User: The target is a DUF1508 domain-containing protein from Hyphomicrobiales.

Target sequence: MVSMIVFKPNPHALRVTPSAKEPGRFDWSIARDGVVVRQSVRSFGSEGASEADGDVAFREITARWQSAR

Starting antibody Fv, numbered sequentially along each chain: VH: EVQLVQSGAEVKKPGESLKISCKGSGYDVTTYWIGWVRQMPGKGLEWMGDILLLVSFTTYSEKFKVQVTISADKSISTAYLQWSSLKASDTAMYYCARVGYFRESLGLYVLDYWGQGTLVTVSS VL: DIVMTQTPLSLSVTPGQPASISCRSSQSLLYIGDNNGLHWYLQKPGQSPQLLIYKASNRFSGVPDRFSGSGSGTDFTLKISRVEAEDVGVYYCSQGLYFPFTFGQGTKVEIK

The two are predicted to dock like this:
Amino acid sequence: MVSMIVFKPNPHALRVTPSAKEPGRFDWSIARDGVVVRQSVRSFGSEGASEADGDVAFREITARWQSAR
Amino acid sequence: EVQLVQSGAEVKKPGESLKISCKGSGYDVTTYWIGWVRQMPGKGLEWMGDILLLVSFTTYSEKFKVQVTISADKSISTAYLQWSSLKASDTAMYYCARVGYFRESLGLYVLDYWGQGTLVTVSS
Amino acid sequence: DIVMTQTPLSLSVTPGQPASISCRSSQSLLYIGDNNGLHWYLQKPGQSPQLLIYKASNRFSGVPDRFSGSGSGTDFTLKISRVEAEDVGVYYCSQGLYFPFTFGQGTKVEIK
Repeated sequence: MVSMIVFKPNPHALRVTPSAKEPGRFDWSIARDGVVVRQSVRSFGSEGASEADGDVAFREITARWQSAR
Repeated sequence: EVQLVQSGAEVKKPGESLKISCKGSGYDVTTYWIGWVRQMPGKGLEWMGDILLLVSFTTYSEKFKVQVTISADKSISTAYLQWSSLKASDTAMYYCARVGYFRESLGLYVLDYWGQGTLVTVSS
Repeated sequence: DIVMTQTPLSLSVTPGQPASISCRSSQSLLYIGDNNGLHWYLQKPGQSPQLLIYKASNRFSGVPDRFSGSGSGTDFTLKISRVEAEDVGVYYCSQGLYFPFTFGQGTKVEIK
């Protein structure tokens, strides 16, 4: 069997944005190919804190994707 | 000033347990990942795993996940690396390092500030 | 695991001359927004590693502008335009995009 793996670049992007519900705070979301597939359930007091929390989910989703391809 | 200060050098025998520490200061330590990197004598760098102190969430390299435990005490801004039973092959320098946040680098892993290292020597 | 291969493994440079270090990854490190998950660290003798370049070409705070990074995808280069005595040490490339995160084997830079 010929390997046909053409490695697609990691399609997931983590984004941190100002929270619409809580001004001055930050939310995160993860898109796969431009479609949001996960997002934060709470807001954070800084962009860095939001990014750190979102990175937990990003690692899980990316690791699962990496294993399945 | 961001600082990561590690516990001092250790000389141990095979089979002994060990817990080394990494204390952060000069920033909000609980919201940053702290990673652990091994450097065997005369060798390069190996990522072992990391921890997000706020929630004690750990990630391990498969190579190390059954060999060490990564933990934290967020009340004192400290991460730990520990062995239940040391082997001579655990002789190495161990660094902790902070995962940096660069707005334009979201989703990319970068170690921006490093501790001074803890030399662990395991010999009969 | 993504293998990071550095060339050369050792480099001896006359002070004031340029130096160039190559890093090749076994998979593309290109990420969204034309960002590359490739970073460079320097470990000076007896010291901890320090971040030099992140995302292939961005100098970290306090890093002199004689250091520059370039490349995309699988092939990357670190250049030192004029090597100085304090630049001696081991240079590591690293990928920070795919699990587990990995380092190159290092390039030792010495002064002649």

Model: All structures and binding changes here come from a model's predictions for each variant, not from measurements.

User: What does the first step, light-chain F101K, do?

Model: F101 has no consistent target contact. Predicted affinity is about the same, so the starting design stays the parent, on which replacements are built. Lysine finds no steady partner either, which may explain the indifference.

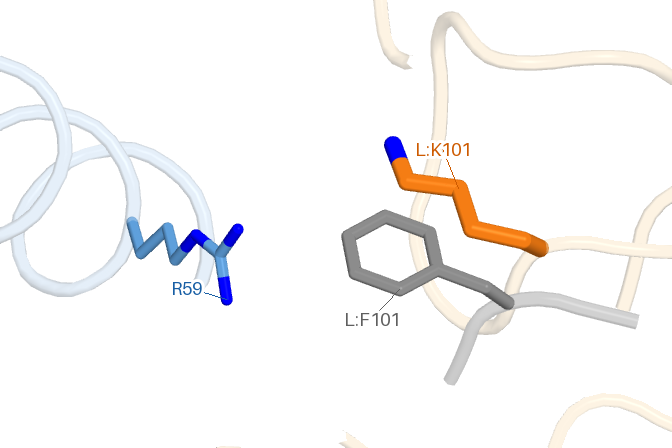
Light-chain F101K is shown with target R59, with the old side chain gray, the new one orange and target residues blue. Throughout, dashed lines are the polar contacts of just the one model drawn; only those that persist from model to model count as bonds in the text.

User: What about heavy-chain R103Y?

Model: R103 forms a salt bridge with target E47. Computed binding goes down, and the variant cannot be placed reliably. Losing the positive charge is a plausible cause.

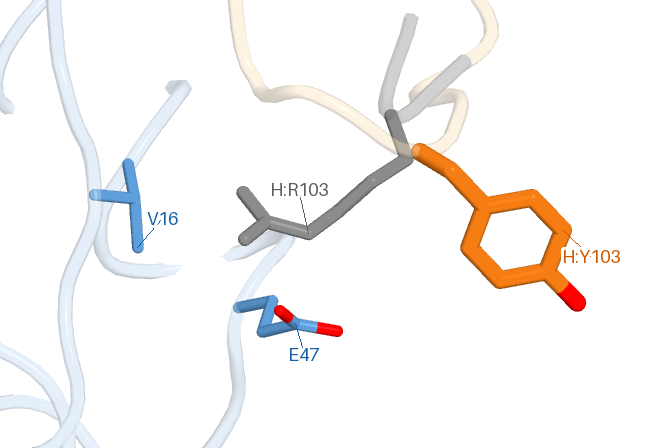
Heavy-chain R103Y is shown with target V16 and E47.

User: And heavy-chain T31N + light-chain G33F?

Model: T31 rests against target A49, while G33 makes no lasting contact. The pair is predicted to destabilize the complex. Its structure is uncertain, and neither replacement can be singled out.

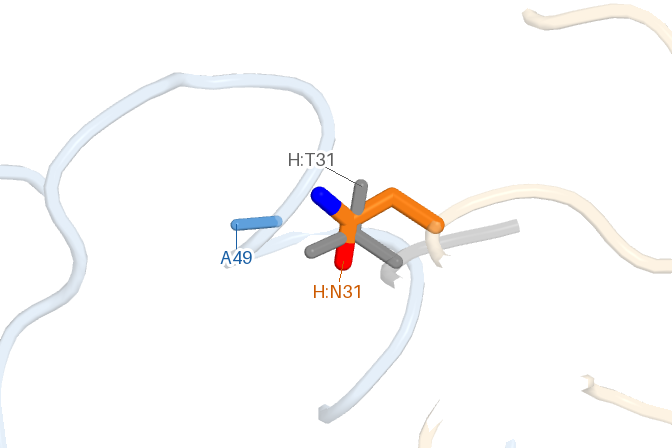
Heavy-chain T31N is shown with target A49.

User: How does heavy-chain R103H + light-chain Q27D fare?

Model: R103 pairs with target E47, and Q27 grazes target F7 and R69. Predicted affinity is lower, with no dependable structure. Mostly neutral histidine probably cannot sustain the salt bridge, though aspartate may also contribute.

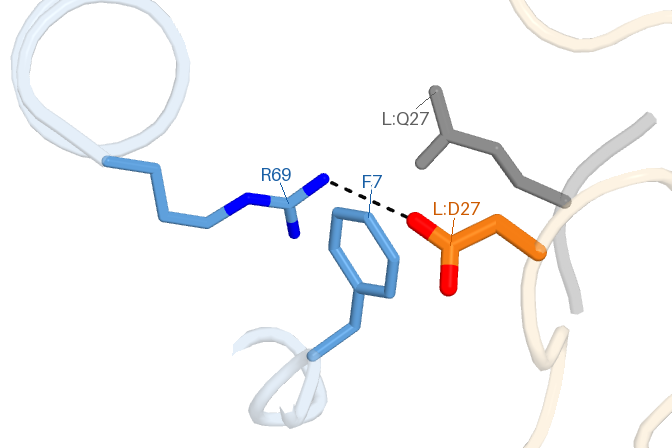
Light-chain Q27D is shown with target F7 and R69.

User: What happens with light-chain L97F?

Model: L97 only brushes target N10. The replacement is predicted to diminish binding. The new contacts are unresolved, but a rigid ring may be too bulky here.

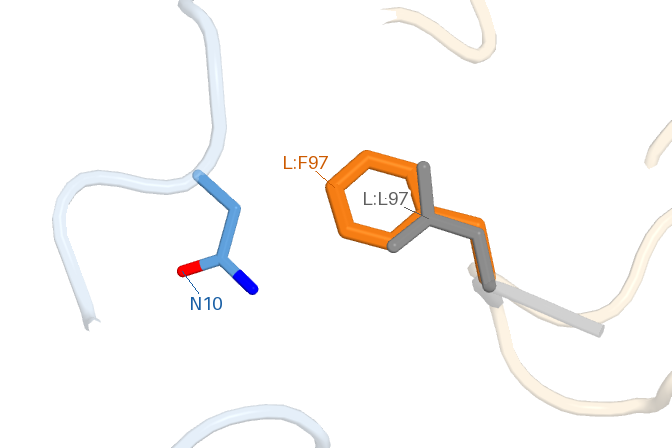
Light-chain L97F is shown with target N10.

User: And heavy-chain L52N + light-chain Y31K?

Model: L52 lies against target A52, while Y31 contacts target N10 and H12, hydrogen-bonding to the latter's backbone. Computed binding falls, leaving the arrangement unclear. Either polar replacement could sacrifice useful packing.

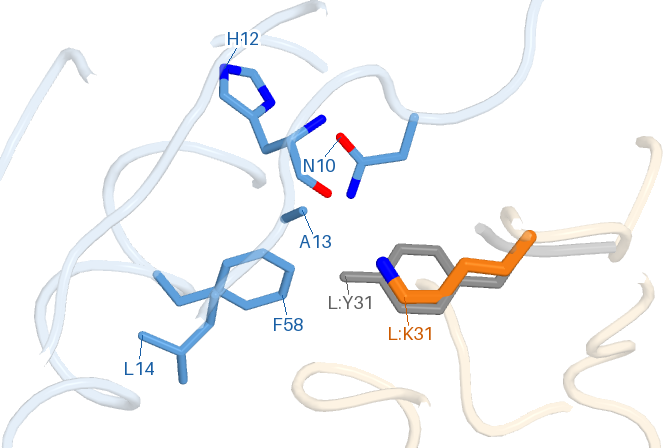
Light-chain Y31K is shown with target N10, H12, A13, L14 and F58.

User: What does heavy-chain R103W do?

Model: The parent's arginine bridges to target E47. With tryptophan, predicted affinity is lower. No trustworthy structure emerges, but aromatic bulk again seems a poor substitute for charge.

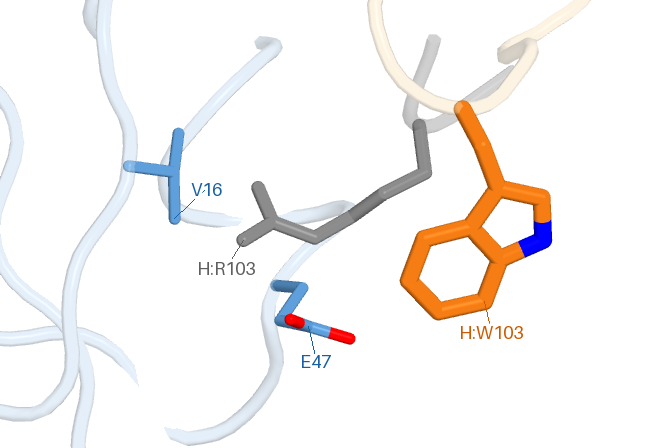
Heavy-chain R103W is shown with target V16 and E47.

User: How about light-chain L97Q?

Model: L97 just reaches target N10. Computed binding is essentially unchanged, and the parent stays. Glutamine makes no steady contact, while target E51 gains a hydrogen bond from heavy-chain S105 and loses packing from heavy-chain L106. A flexible side chain seems easier to accommodate here than phenylalanine.

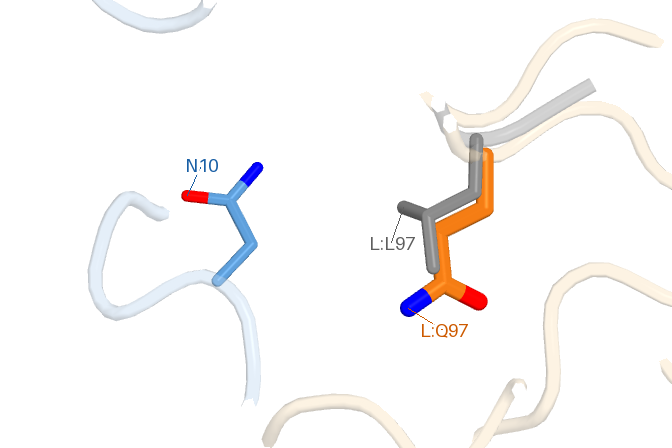
Light-chain L97Q is shown with target N10.

User: What comes of heavy-chain L54D + L106Y?

Model: L54 has no regular partner, and L106 leans on target E51. This step is predicted to destabilize the complex. The geometry is uncertain; aspartate might be repelled by the acidic target helix, or tyrosine might crowd it.

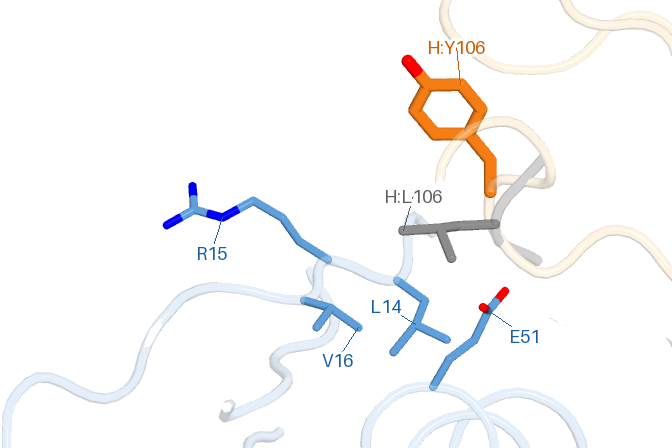
Heavy-chain L106Y is overlaid on the parent's pose with target L14, R15, V16 and E51.

User: And heavy-chain Y109L + light-chain I32N?

Model: Y109 packs against target R59, and I32 against target P11, H12 and A13. Predicted affinity drops. Lost packing at either site could be responsible, though no reliable structure shows it.

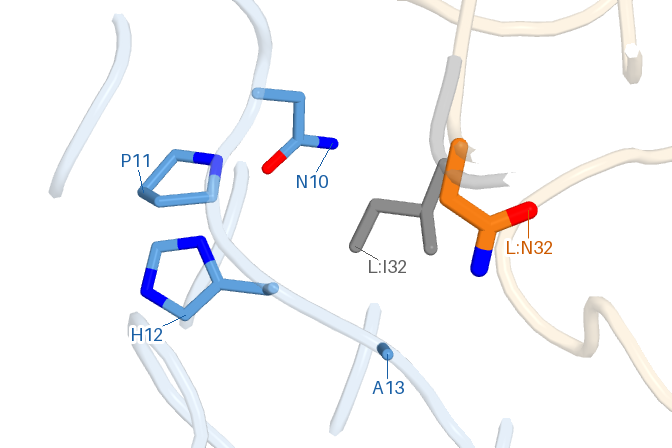
Light-chain I32N is overlaid on the parent's pose with target N10, P11, H12 and A13.

User: What about light-chain Y98K?

Model: Y98 touches target N10, W65 and Q66 and hydrogen-bonds to the N10 backbone. Lysine is predicted to diminish binding. Its placement is unclear, but nearby target R69 could repel its positive charge.

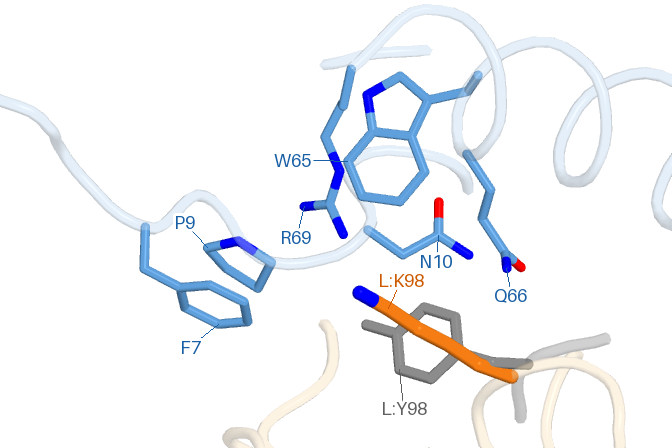
Light-chain Y98K is shown with target N10, W65, Q66 and R69.

User: How does heavy-chain W33F fare?

Model: W33 sits against target V56 and R59. Predicted affinity is much higher, and this variant becomes the parent. Phenylalanine contacts target D55 and R59. Heavy-chain F57 gains packing with target R59 and E60, and heavy-chain L106 with target L14, while some contacts with target A49, N10 and Q66 disappear. The smaller ring may let neighboring loops settle differently, although this exchange does not clearly explain so large a gain.

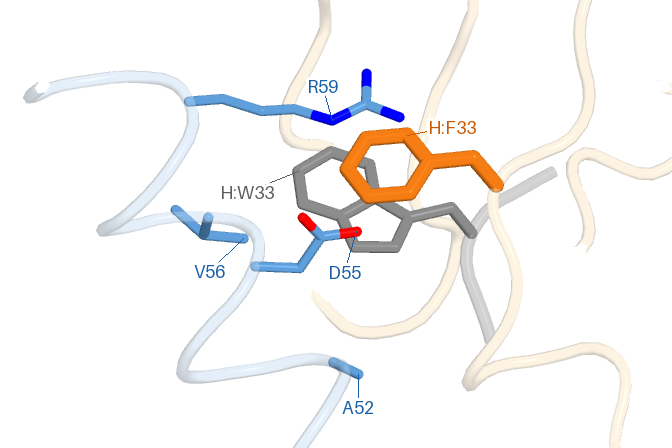
Heavy-chain W33F is shown with target A52, D55, V56 and R59.

User: What does light-chain Y98E do?

Model: In this parent, Y98 rests on target N10. Computed binding goes up, and the replacement is carried forward. Glutamate forms a salt bridge with target R69, and heavy-chain R103 adds packing against target E47. Charge pairing is the likely reason, consistent with lysine's opposite effect.

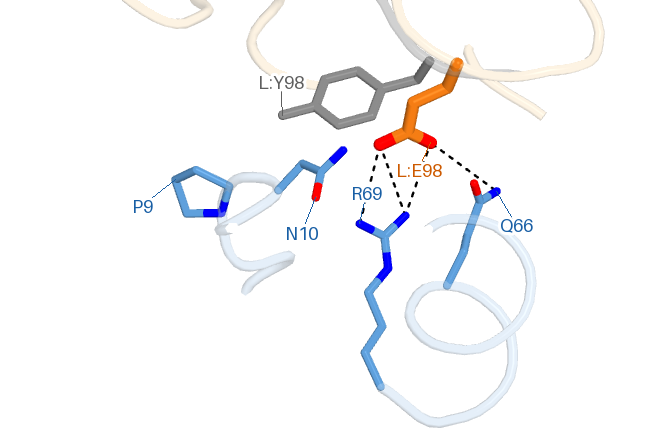
Light-chain Y98E is shown with target P9, N10, Q66 and R69.

User: And heavy-chain F33Q + light-chain E98Y?

Model: F33 contacts target R59, and E98 pairs with target R69. Computed binding goes down sharply. The antibody shifts, bringing glutamine against target A63 and tyrosine against target K8 and P9. Losing the ring, the salt bridge or both probably unseats it.

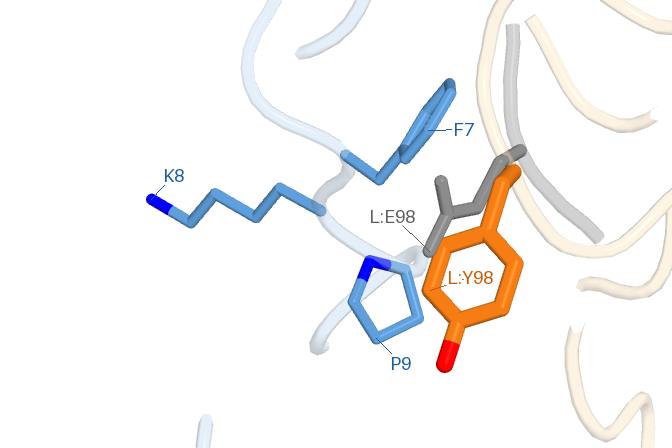
Light-chain E98Y is shown with target F7, K8 and P9, with the parent overlaid on the new pose.

User: What happens with heavy-chain T59W + light-chain F99W?

Model: Both original residues meet target R59, T59 through a hydrogen bond and F99 through packing. The pair is predicted to destabilize the complex greatly. The antibody sits differently, with heavy-chain W59 on target S67 and light-chain W99 on target A63 and Q66. The space around target R59 may be too tight for one or both tryptophans.

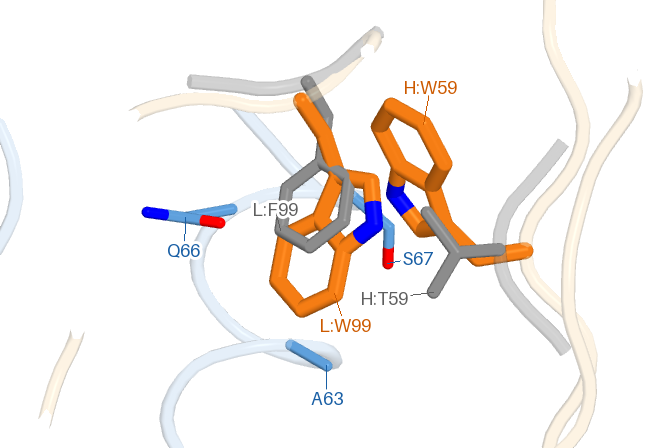
Heavy-chain T59W + light-chain F99W is shown with target A63, Q66 and S67, with the parent overlaid on the new pose.

User: How about heavy-chain F33W + V55R?

Model: F33 lies against target R59, while V55 only skims target V56. This step is predicted to boost binding and gives the new parent. Arginine forms a salt bridge with target D53. The restored tryptophan hydrogen-bonds to target D55 and packs against target V56 and R59, and heavy-chain T31 regains target A49. The added charge plausibly suits this acidic helix, but arginine is not tested alone, so the credit belongs to the pair.

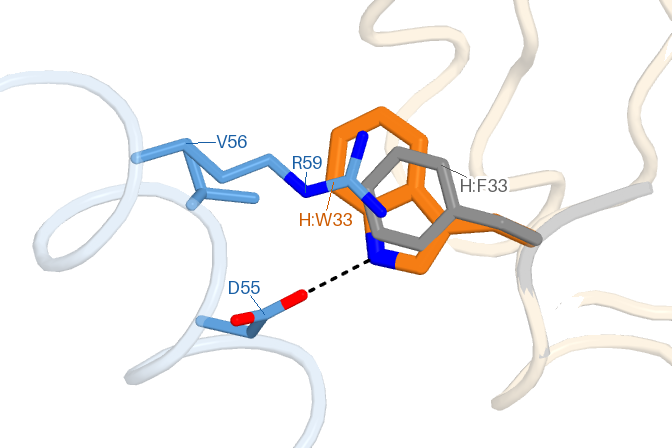
Heavy-chain F33W is shown with target D55, V56 and R59.

User: What does heavy-chain R103I do?

Model: R103 now lies along target E47 and E51, forming its salt bridge with E51. Predicted affinity is far lower, and no bound arrangement is convincing. Like the aromatic replacements, isoleucine probably fails to complement these glutamates.

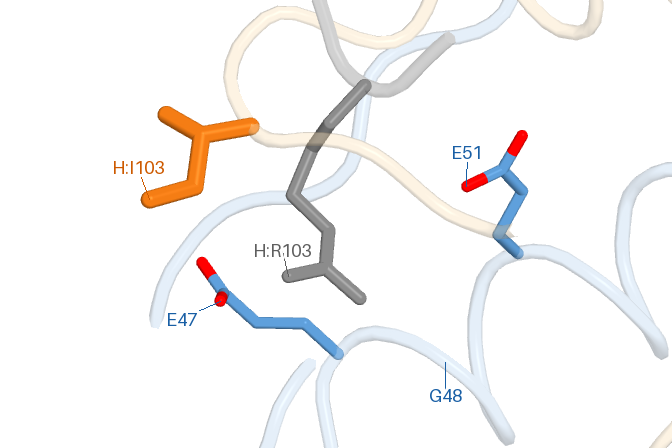
Heavy-chain R103I is shown with target E47, G48 and E51.

User: And light-chain E98Y by itself?

Model: E98 touches target Q66 and bridges to target R69. Computed binding goes down, so glutamate stays. Tyrosine only grazes target N10 and Q66, and light-chain I32 loses contact with target A13. This isolated reversal supports the inference that the charge pair matters.

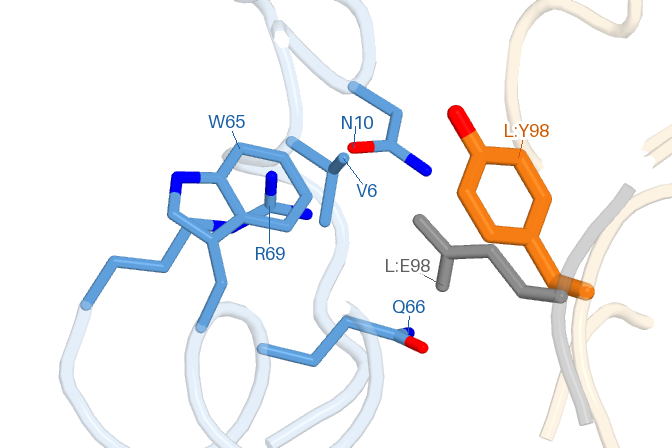
Light-chain E98Y is shown with target N10, W65, Q66 and R69.

User: Which design ranks highest overall?

Model: It is the current parent, which differs from the start by heavy-chain V55R + light-chain Y98E and has much higher predicted affinity.

Its sequence: VH: EVQLVQSGAEVKKPGESLKISCKGSGYDVTTYWIGWVRQMPGKGLEWMGDILLLRSFTTYSEKFKVQVTISADKSISTAYLQWSSLKASDTAMYYCARVGYFRESLGLYVLDYWGQGTLVTVSS VL: DIVMTQTPLSLSVTPGQPASISCRSSQSLLYIGDNNGLHWYLQKPGQSPQLLIYKASNRFSGVPDRFSGSGSGTDFTLKISRVEAEDVGVYYCSQGLEFPFTFGQGTKVEIK

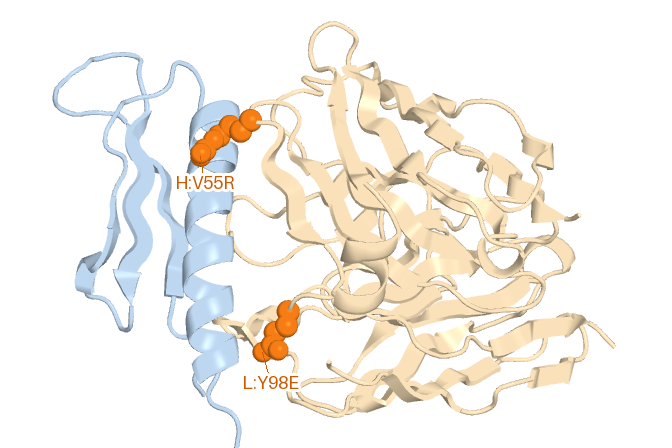
The whole final complex shows the target in pale blue, the binder in pale orange and side chains that differ from the start as orange spheres.

User: What does this target want from a binder?

Model: The predictions favor complementary charges around an aromatic center. Heavy-chain R103 faces target E47 and E51, and light-chain E98 pairs with target R69; single replacements support both. Heavy-chain R55 pairs with target D53, though its benefit appears only alongside W33.

At the center, heavy-chain position 33 appears to suit an aromatic ring: phenylalanine is favored in the starting background, while the best design has tryptophan. Target R59 is surrounded by that ring, heavy-chain Y109 and light-chain F99, with a salt bridge from heavy-chain D50 and a hydrogen bond from heavy-chain T59. Heavy-chain L52 and light-chain Y31 and I32 add packing, though they are varied only in paired replacements.

The predictions disfavor uncharged residues at heavy-chain 103, lysine at light-chain 98 and phenylalanine at light-chain 97. Less directly, the paired steps argue against crowding target R59 or trading hydrophobic contacts for polar side chains.